Substitutions in a nanobody directed at a DUF488 domain-containing protein

The target was a DUF488 domain-containing protein from Thermodesulfobacteriota, possibly a single domain of the full protein.

Target sequence: MSIENSFFSSKAPKERKVCIAKWHRNWSGPRAERFAPSDPNAVDWKAAYRKELESRFPTPSSLRLYLQEIEKRTPDPILCCFELNPEECHRRVLAAFIKENINLDVPEWNGRRHDGQFSLLP

Starting binder, a 118-residue nanobody (VHH): QVQLQESGGGLVQAGGSLRLSCAGSGRTSDIAIMAWFRQAPGKEREFVSSIIWDDGSAVYRDSVKGRFTIARDNAANAVYLQMNSLKPEDTAVYYCAAALIDERPLYWGQGTQVTVSS

The site was a mostly helical surface comprising target residues P60 to E69, the preceding loop residues P58 and T59, and nearby R34, N101 and I102. Numbering runs sequentially along each chain and follows no antibody scheme. All structures and changes in binding were computed, and none was measured.

In the starting model, binder I33 (CDR1), S50 and I52 (CDR2) lay against the helix around target S61. Binder F37 and F47 (framework) covered target T59 and P60, and L106 (CDR3) met target P58 and T59. Each variant was made from, and compared with, the best design so far, called the baseline.

Variant 1. Against the starting design, the S50D/S57W/R104Y variant won on predicted affinity. In CDR2, D50 kept the serine's hydrogen bonds to target S61 and added one to T59, while W57 packed against target R64, which S57 had only grazed. In CDR3, R104 had placed a positive charge beside target R34 and R56, and Y104 packed against both without that repulsion. Any of these changes could have contributed, and all three were carried forward.

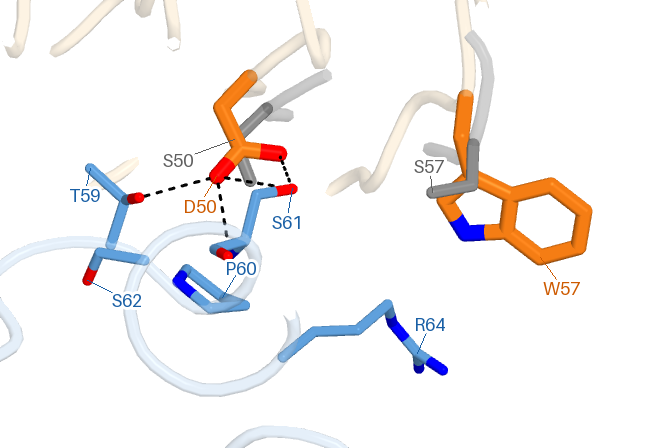
Binder S50D and S57W beside target T59 to S62 and R64, with old side chains in gray, new ones in orange and target residues in blue. These views use one predicted model apiece and draw its polar contacts as dashes; a bond that most other predictions lack is treated as absent in the text.

Variant 2. The I52Q variant was predicted to bind better and was kept. Isoleucine at this CDR2 position had packed against target S61 and L65. Glutamine retained the L65 contact and hydrogen-bonded to target R64 and Q68, suggesting that its amide suited this partly polar face of the helix. Nearby, binder D55 gained a salt bridge to target R64, and binder W57 reached target P60 and I102.

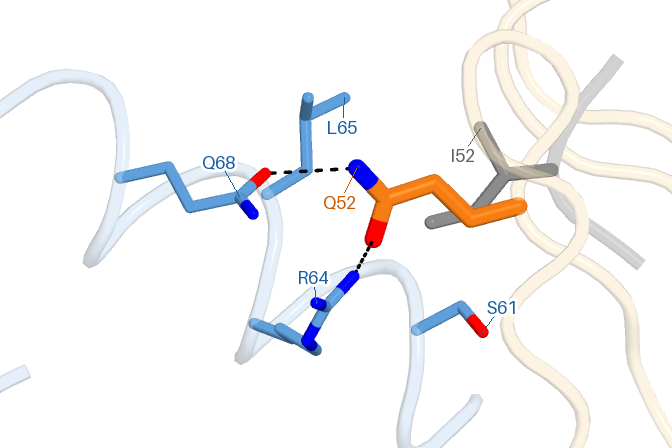
Binder I52Q with target S61, R64, L65 and Q68.

Variant 3. The I51L/A99I variant outperformed the baseline in predicted binding. Position 51 (CDR2) only brushed target S61 with either side chain. In CDR3, A99 had made no stable contact, whereas I99 lightly touched target P58, T59 and S62. The larger side chain may have filled space beside the loop, but such faint contacts did not clearly explain the gain. Both substitutions entered the baseline.

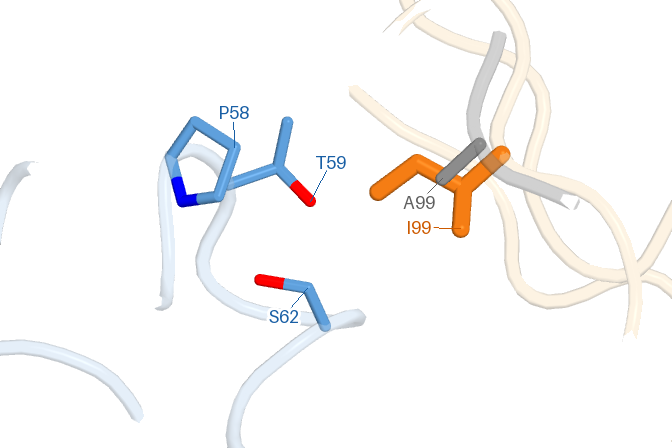
Binder A99I with target P58, T59 and S62.

Variant 4. With A32L and W53F, predicted binding came out about equal to the baseline. L32 (CDR1) packed against target L65, which alanine had scarcely reached, and position 53 (CDR2) made no lasting contact with either ring. The added hydrophobic contact brought no net gain in this pairing, and neither substitution was retained.

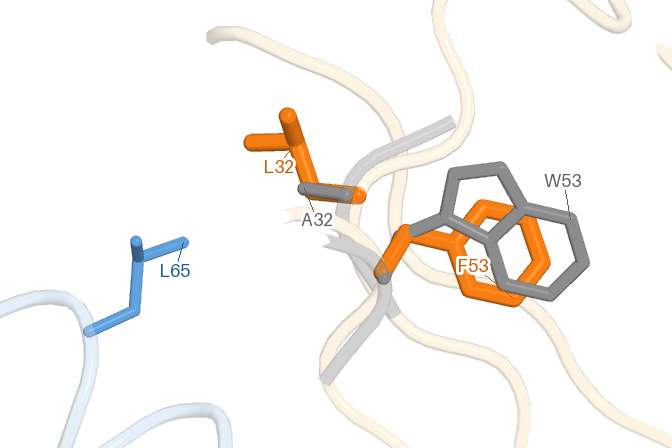
Binder A32L and W53F with target L65.

Variant 5. Against the baseline, the I33V/D50I/D55N/L106F variant lost heavily on predicted affinity. It could not be placed reliably on the target, so its contacts were unknown. The substitutions removed the side chain of D50 that hydrogen-bonded to target T59 and S61, and the charge that paired D55 with target R64. They also altered residues packed against target S61, S62 and P58. Loss of the polar contacts was a plausible cause, and the variant was discarded.

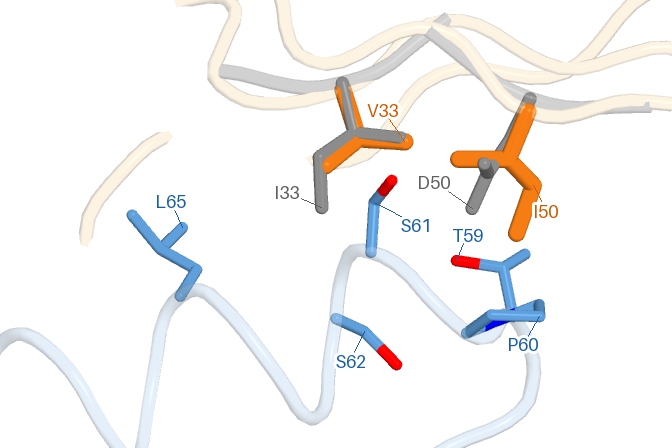
Binder D50I and I33V, laid onto the baseline pose, with target T59 to S62 and L65.

Variant 6. The D50S/W57D variant was predicted to bind far worse and was dropped. No dependable model of the complex emerged. Serine at position 50 had hydrogen-bonded to target S61 in the starting design, which cast some suspicion on the loss of W57 and its packing against target R64 and I102. An aspartate there might have paired with R64 but could not replace the ring's surface. The two effects were not separated.

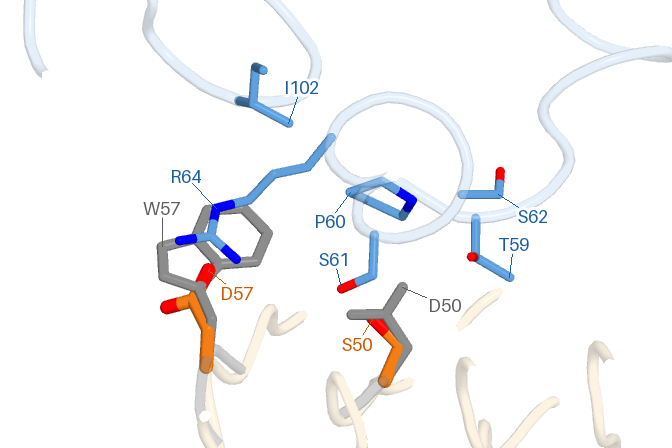
Binder D50S and W57D, laid onto the baseline pose, with target T59 to S62, R64 and I102.

Variant 7. The G56S variant matched the baseline in predicted binding. Neither glycine nor serine at this CDR2 position made a persistent contact with the target, and G56 was retained.

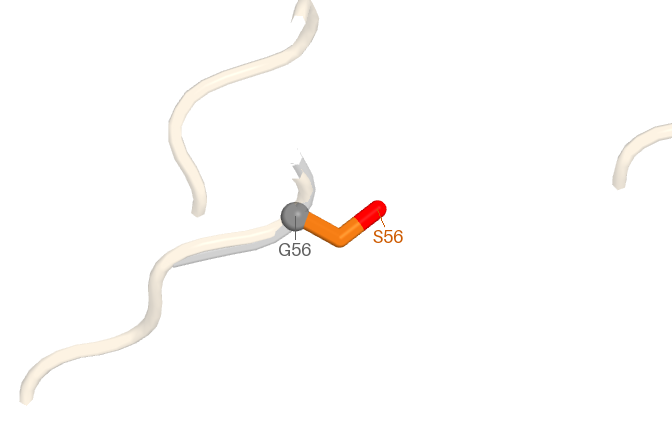
Binder G56S, with no target residue near enough to be drawn.

Variant 8. With D54S, predicted binding came out about the same as for the baseline. This CDR2 residue had no stable target contact before or after, so its charge appeared dispensable here. The baseline was unchanged.

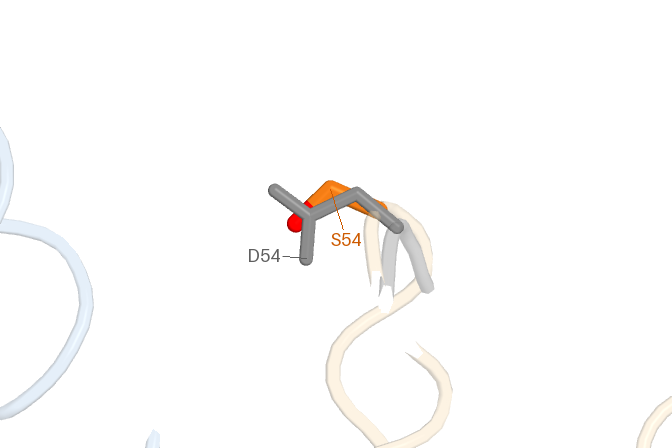
Binder D54S, with no target residue within drawing range.

Variant 9. Against the baseline, the A32L/I33S/A58T/L106V variant won on predicted affinity. In CDR1, L32 again packed against target L65, and S33 exchanged the isoleucine's packing on target S61 and S62 for a hydrogen bond to S61. V106 preserved the contact with target P58, while T58 (CDR2) stayed clear of the target. Binder I99 now packed against target T59 and S62, and binder D50 lost T59 but gained P60. A smaller residue at position 33 may have let the surfaces settle together, although no substitution was isolated. All four were carried forward.

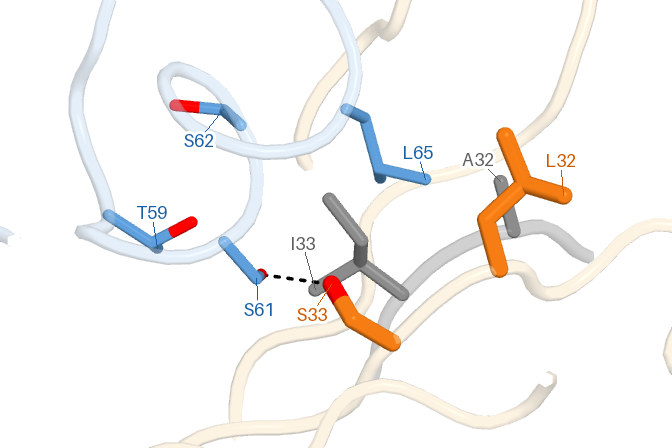
Binder I33S and A32L with target T59, S61, S62 and L65.

Variant 10. The D54L/D55N variant was predicted to bind much more weakly and was rejected. L54 lost a marginal contact with target Q68, and neutral N55 only grazed target R64, with which D55 had formed a salt bridge. The hydrogen bond from binder S33 to target S61 also disappeared. Since position 54 had tolerated serine, the missing salt bridge was the likelier cause, though leucine was never tested alone.

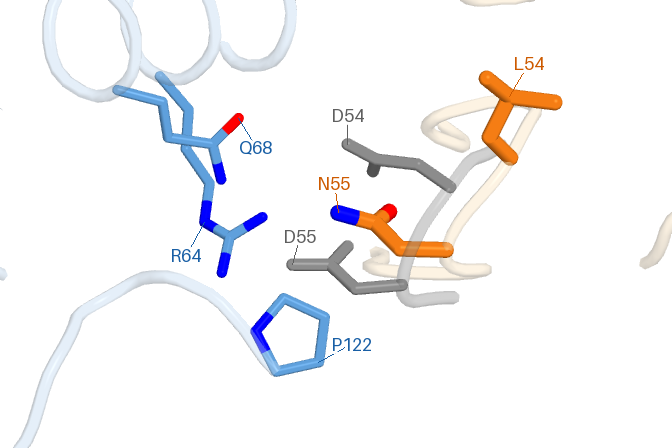
Binder D55N and D54L with target R64, Q68 and P122.

Variant 11. The W57I/Y104F variant fell far short of the baseline in predicted binding. W57 had spanned target P60, S61, R64 and I102, whereas I57 reached only R64, and the salt bridge from binder D55 was lost. By this stage Y104 lay against target L65 and Y66 and hydrogen-bonded to E69. F104 kept the packing but lacked the hydroxyl for that bond. Either loss could have mattered, and neither substitution was kept.

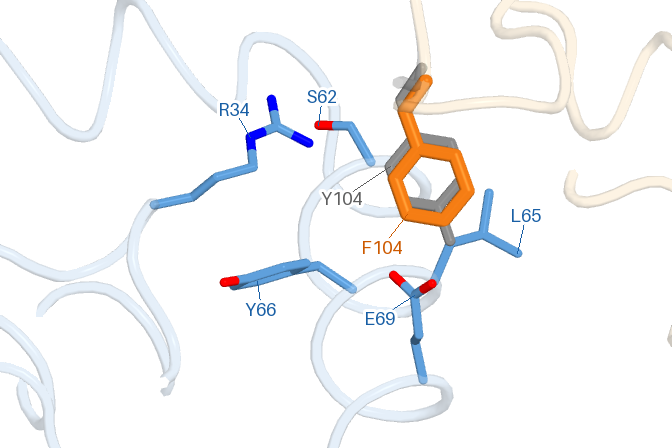
Binder Y104F with target R34, S62, L65, Y66 and E69.

Variant 12. With D50S, W57Y and Y104S, predicted binding came out far weaker than for the baseline. The variant had no reliable placement on the target. It removed the carboxylate beside target S61, shrank the ring over target P60, R64 and I102, and took away the ring against target L65 and Y66. With so much altered, the cause could not be assigned, and the baseline stood.

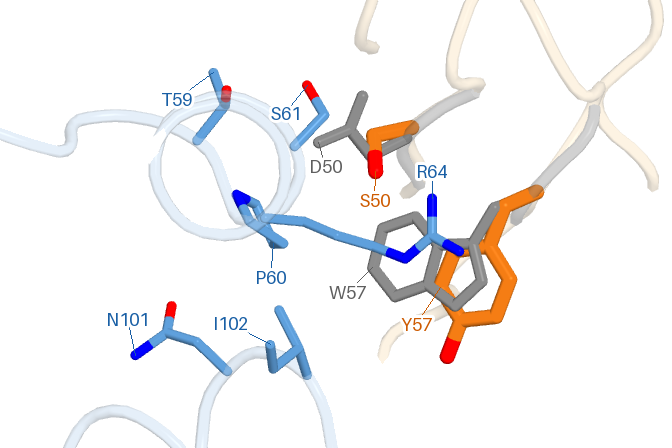
Binder W57Y and D50S, laid onto the baseline pose, with target T59 to S61, R64, N101 and I102.

Variant 13. Against the baseline, the Q52W variant lost by a wide margin on predicted affinity. W52 packed broadly against target S61, R64, L65 and Q68 but lacked the glutamine's hydrogen bonds to R64 and Q68. Binder W57 also lost contact with target S61, and binder I99 shifted from target T59 to S61. Broader packing apparently did not compensate for the missing bonds, and the bulky ring may have disturbed its neighbors. Q52 was retained.

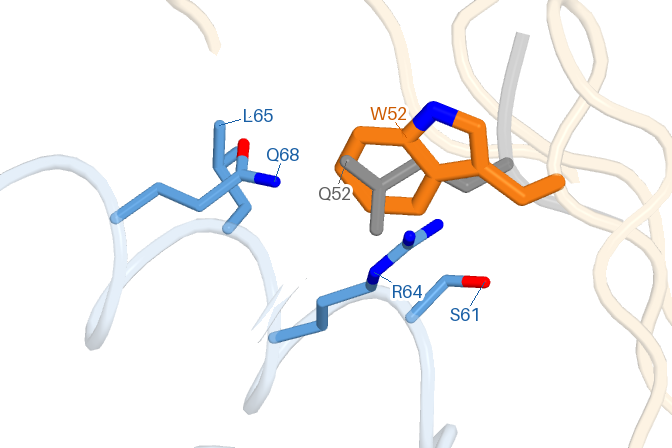
Binder Q52W with target S61, R64, L65 and Q68.

Variant 14. The D50S/Q52I/D54S/Y104V variant was predicted to bind far worse and was dropped. Its position on the target was too uncertain for contacts to be assigned. Q52I reversed the favorable substitution of variant 2, Y104V removed the ring and hydroxyl facing target L65, Y66 and E69, and D50S changed a hydrogen-bond partner of target S61. These losses probably mattered more than the previously neutral D54S.

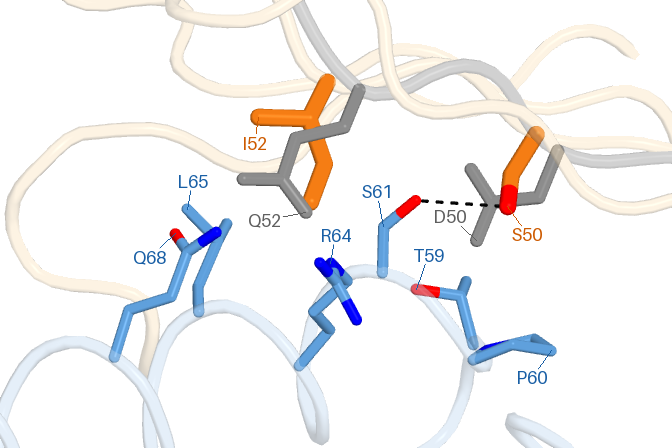
Binder Q52I and D50S with target T59 to S61, R64, L65 and Q68.

Variant 15. The S33R/E103Y/Y104F variant greatly underperformed the baseline in predicted binding. The complex could not be modelled with confidence. A long, charged arginine may have been hard to accommodate where S33 had hydrogen-bonded to target S61. In CDR3, E103Y removed an acid lying loosely beside target R34, and Y104F removed the hydroxyl bonded to target E69. None was carried forward.

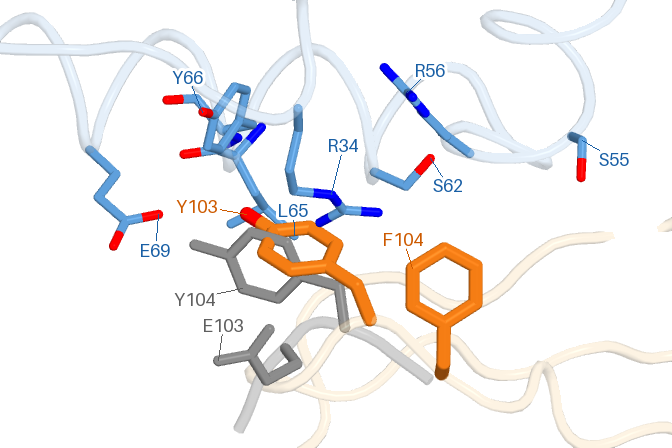
Binder Y104F and E103Y, laid onto the baseline pose, with target R34, S55, R56, S62, L65, Y66 and E69.

Variant 16. With S33H and D54S, predicted binding came out much weaker than for the baseline. H33 hydrogen-bonded to target T59 instead of S61 and packed against both, while binder I99 lost target T59 and S62, and binder W57 lost target S61. S54 gave up only a faint contact with target Q68. Because D54S had been neutral on an earlier baseline, the histidine was the more probable cause, perhaps by crowding out I99. The variant was discarded.

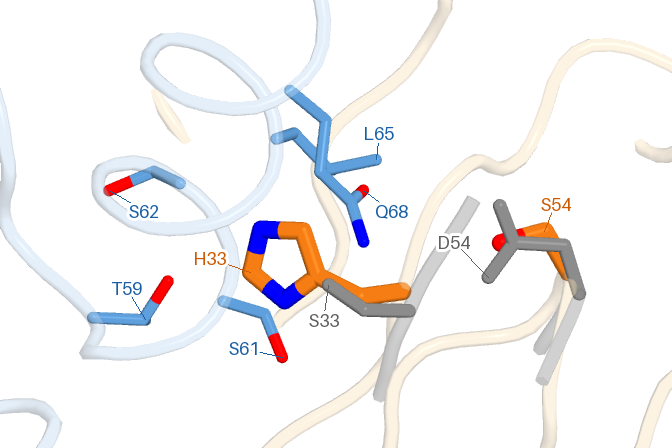
Binder S33H and D54S with target T59, S61, S62, L65 and Q68.

The best design overall was variant 9, which was predicted to bind far better than the starting nanobody and had a confidently modelled interface. It carried A32L, I33S, S50D, I51L, I52Q, S57W, A58T, A99I, R104Y and L106V.

Final sequence: QVQLQESGGGLVQAGGSLRLSCAGSGRTSDILSMAWFRQAPGKEREFVSDLQWDDGWTVYRDSVKGRFTIARDNAANAVYLQMNSLKPEDTAVYYCAAILIDEYPVYWGQGTQVTVSS

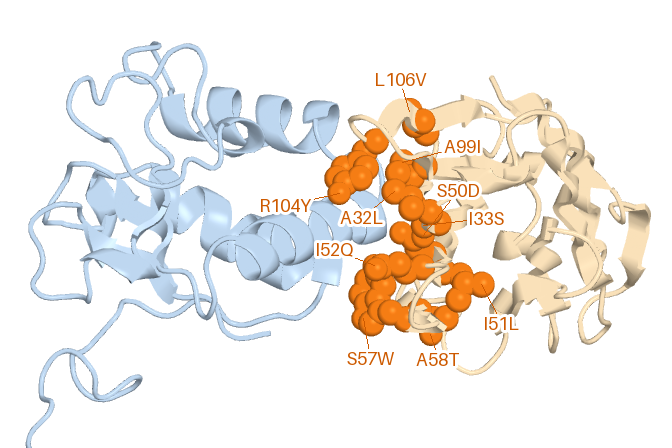
The final complex, with the target in pale blue, the binder in pale orange and side chains that differ from the start as orange spheres.

For this target, the predictions favored polar contacts along the helix, bordered by hydrophobic packing. Binder S33 and D50 hydrogen-bonded to target S61, binder Q52 bonded to target R64 and Q68, and acidic binder D55 paired with R64. Large aromatic side chains were preferred at the flanks, with binder W57 over target P60, R64 and I102, and binder Y104 against target L65 and Y66, its hydroxyl directed at E69. Binder F37, F47, V59, I99 and V106 covered target P58 to P60 and S62, and binder L32 met target L65. Of these preferences, only glutamine at position 52 was established by single substitutions.

The predictions argued against tryptophan at binder position 52 and, less directly, against histidine or arginine at 33, a neutral residue at 55, and replacement of D50, W57 or Y104. A positive charge near target R34 and R56 also appeared best avoided. Binder positions 53, 54 and 56 lay largely outside the interface and offered no predicted gain with the substitutions tried.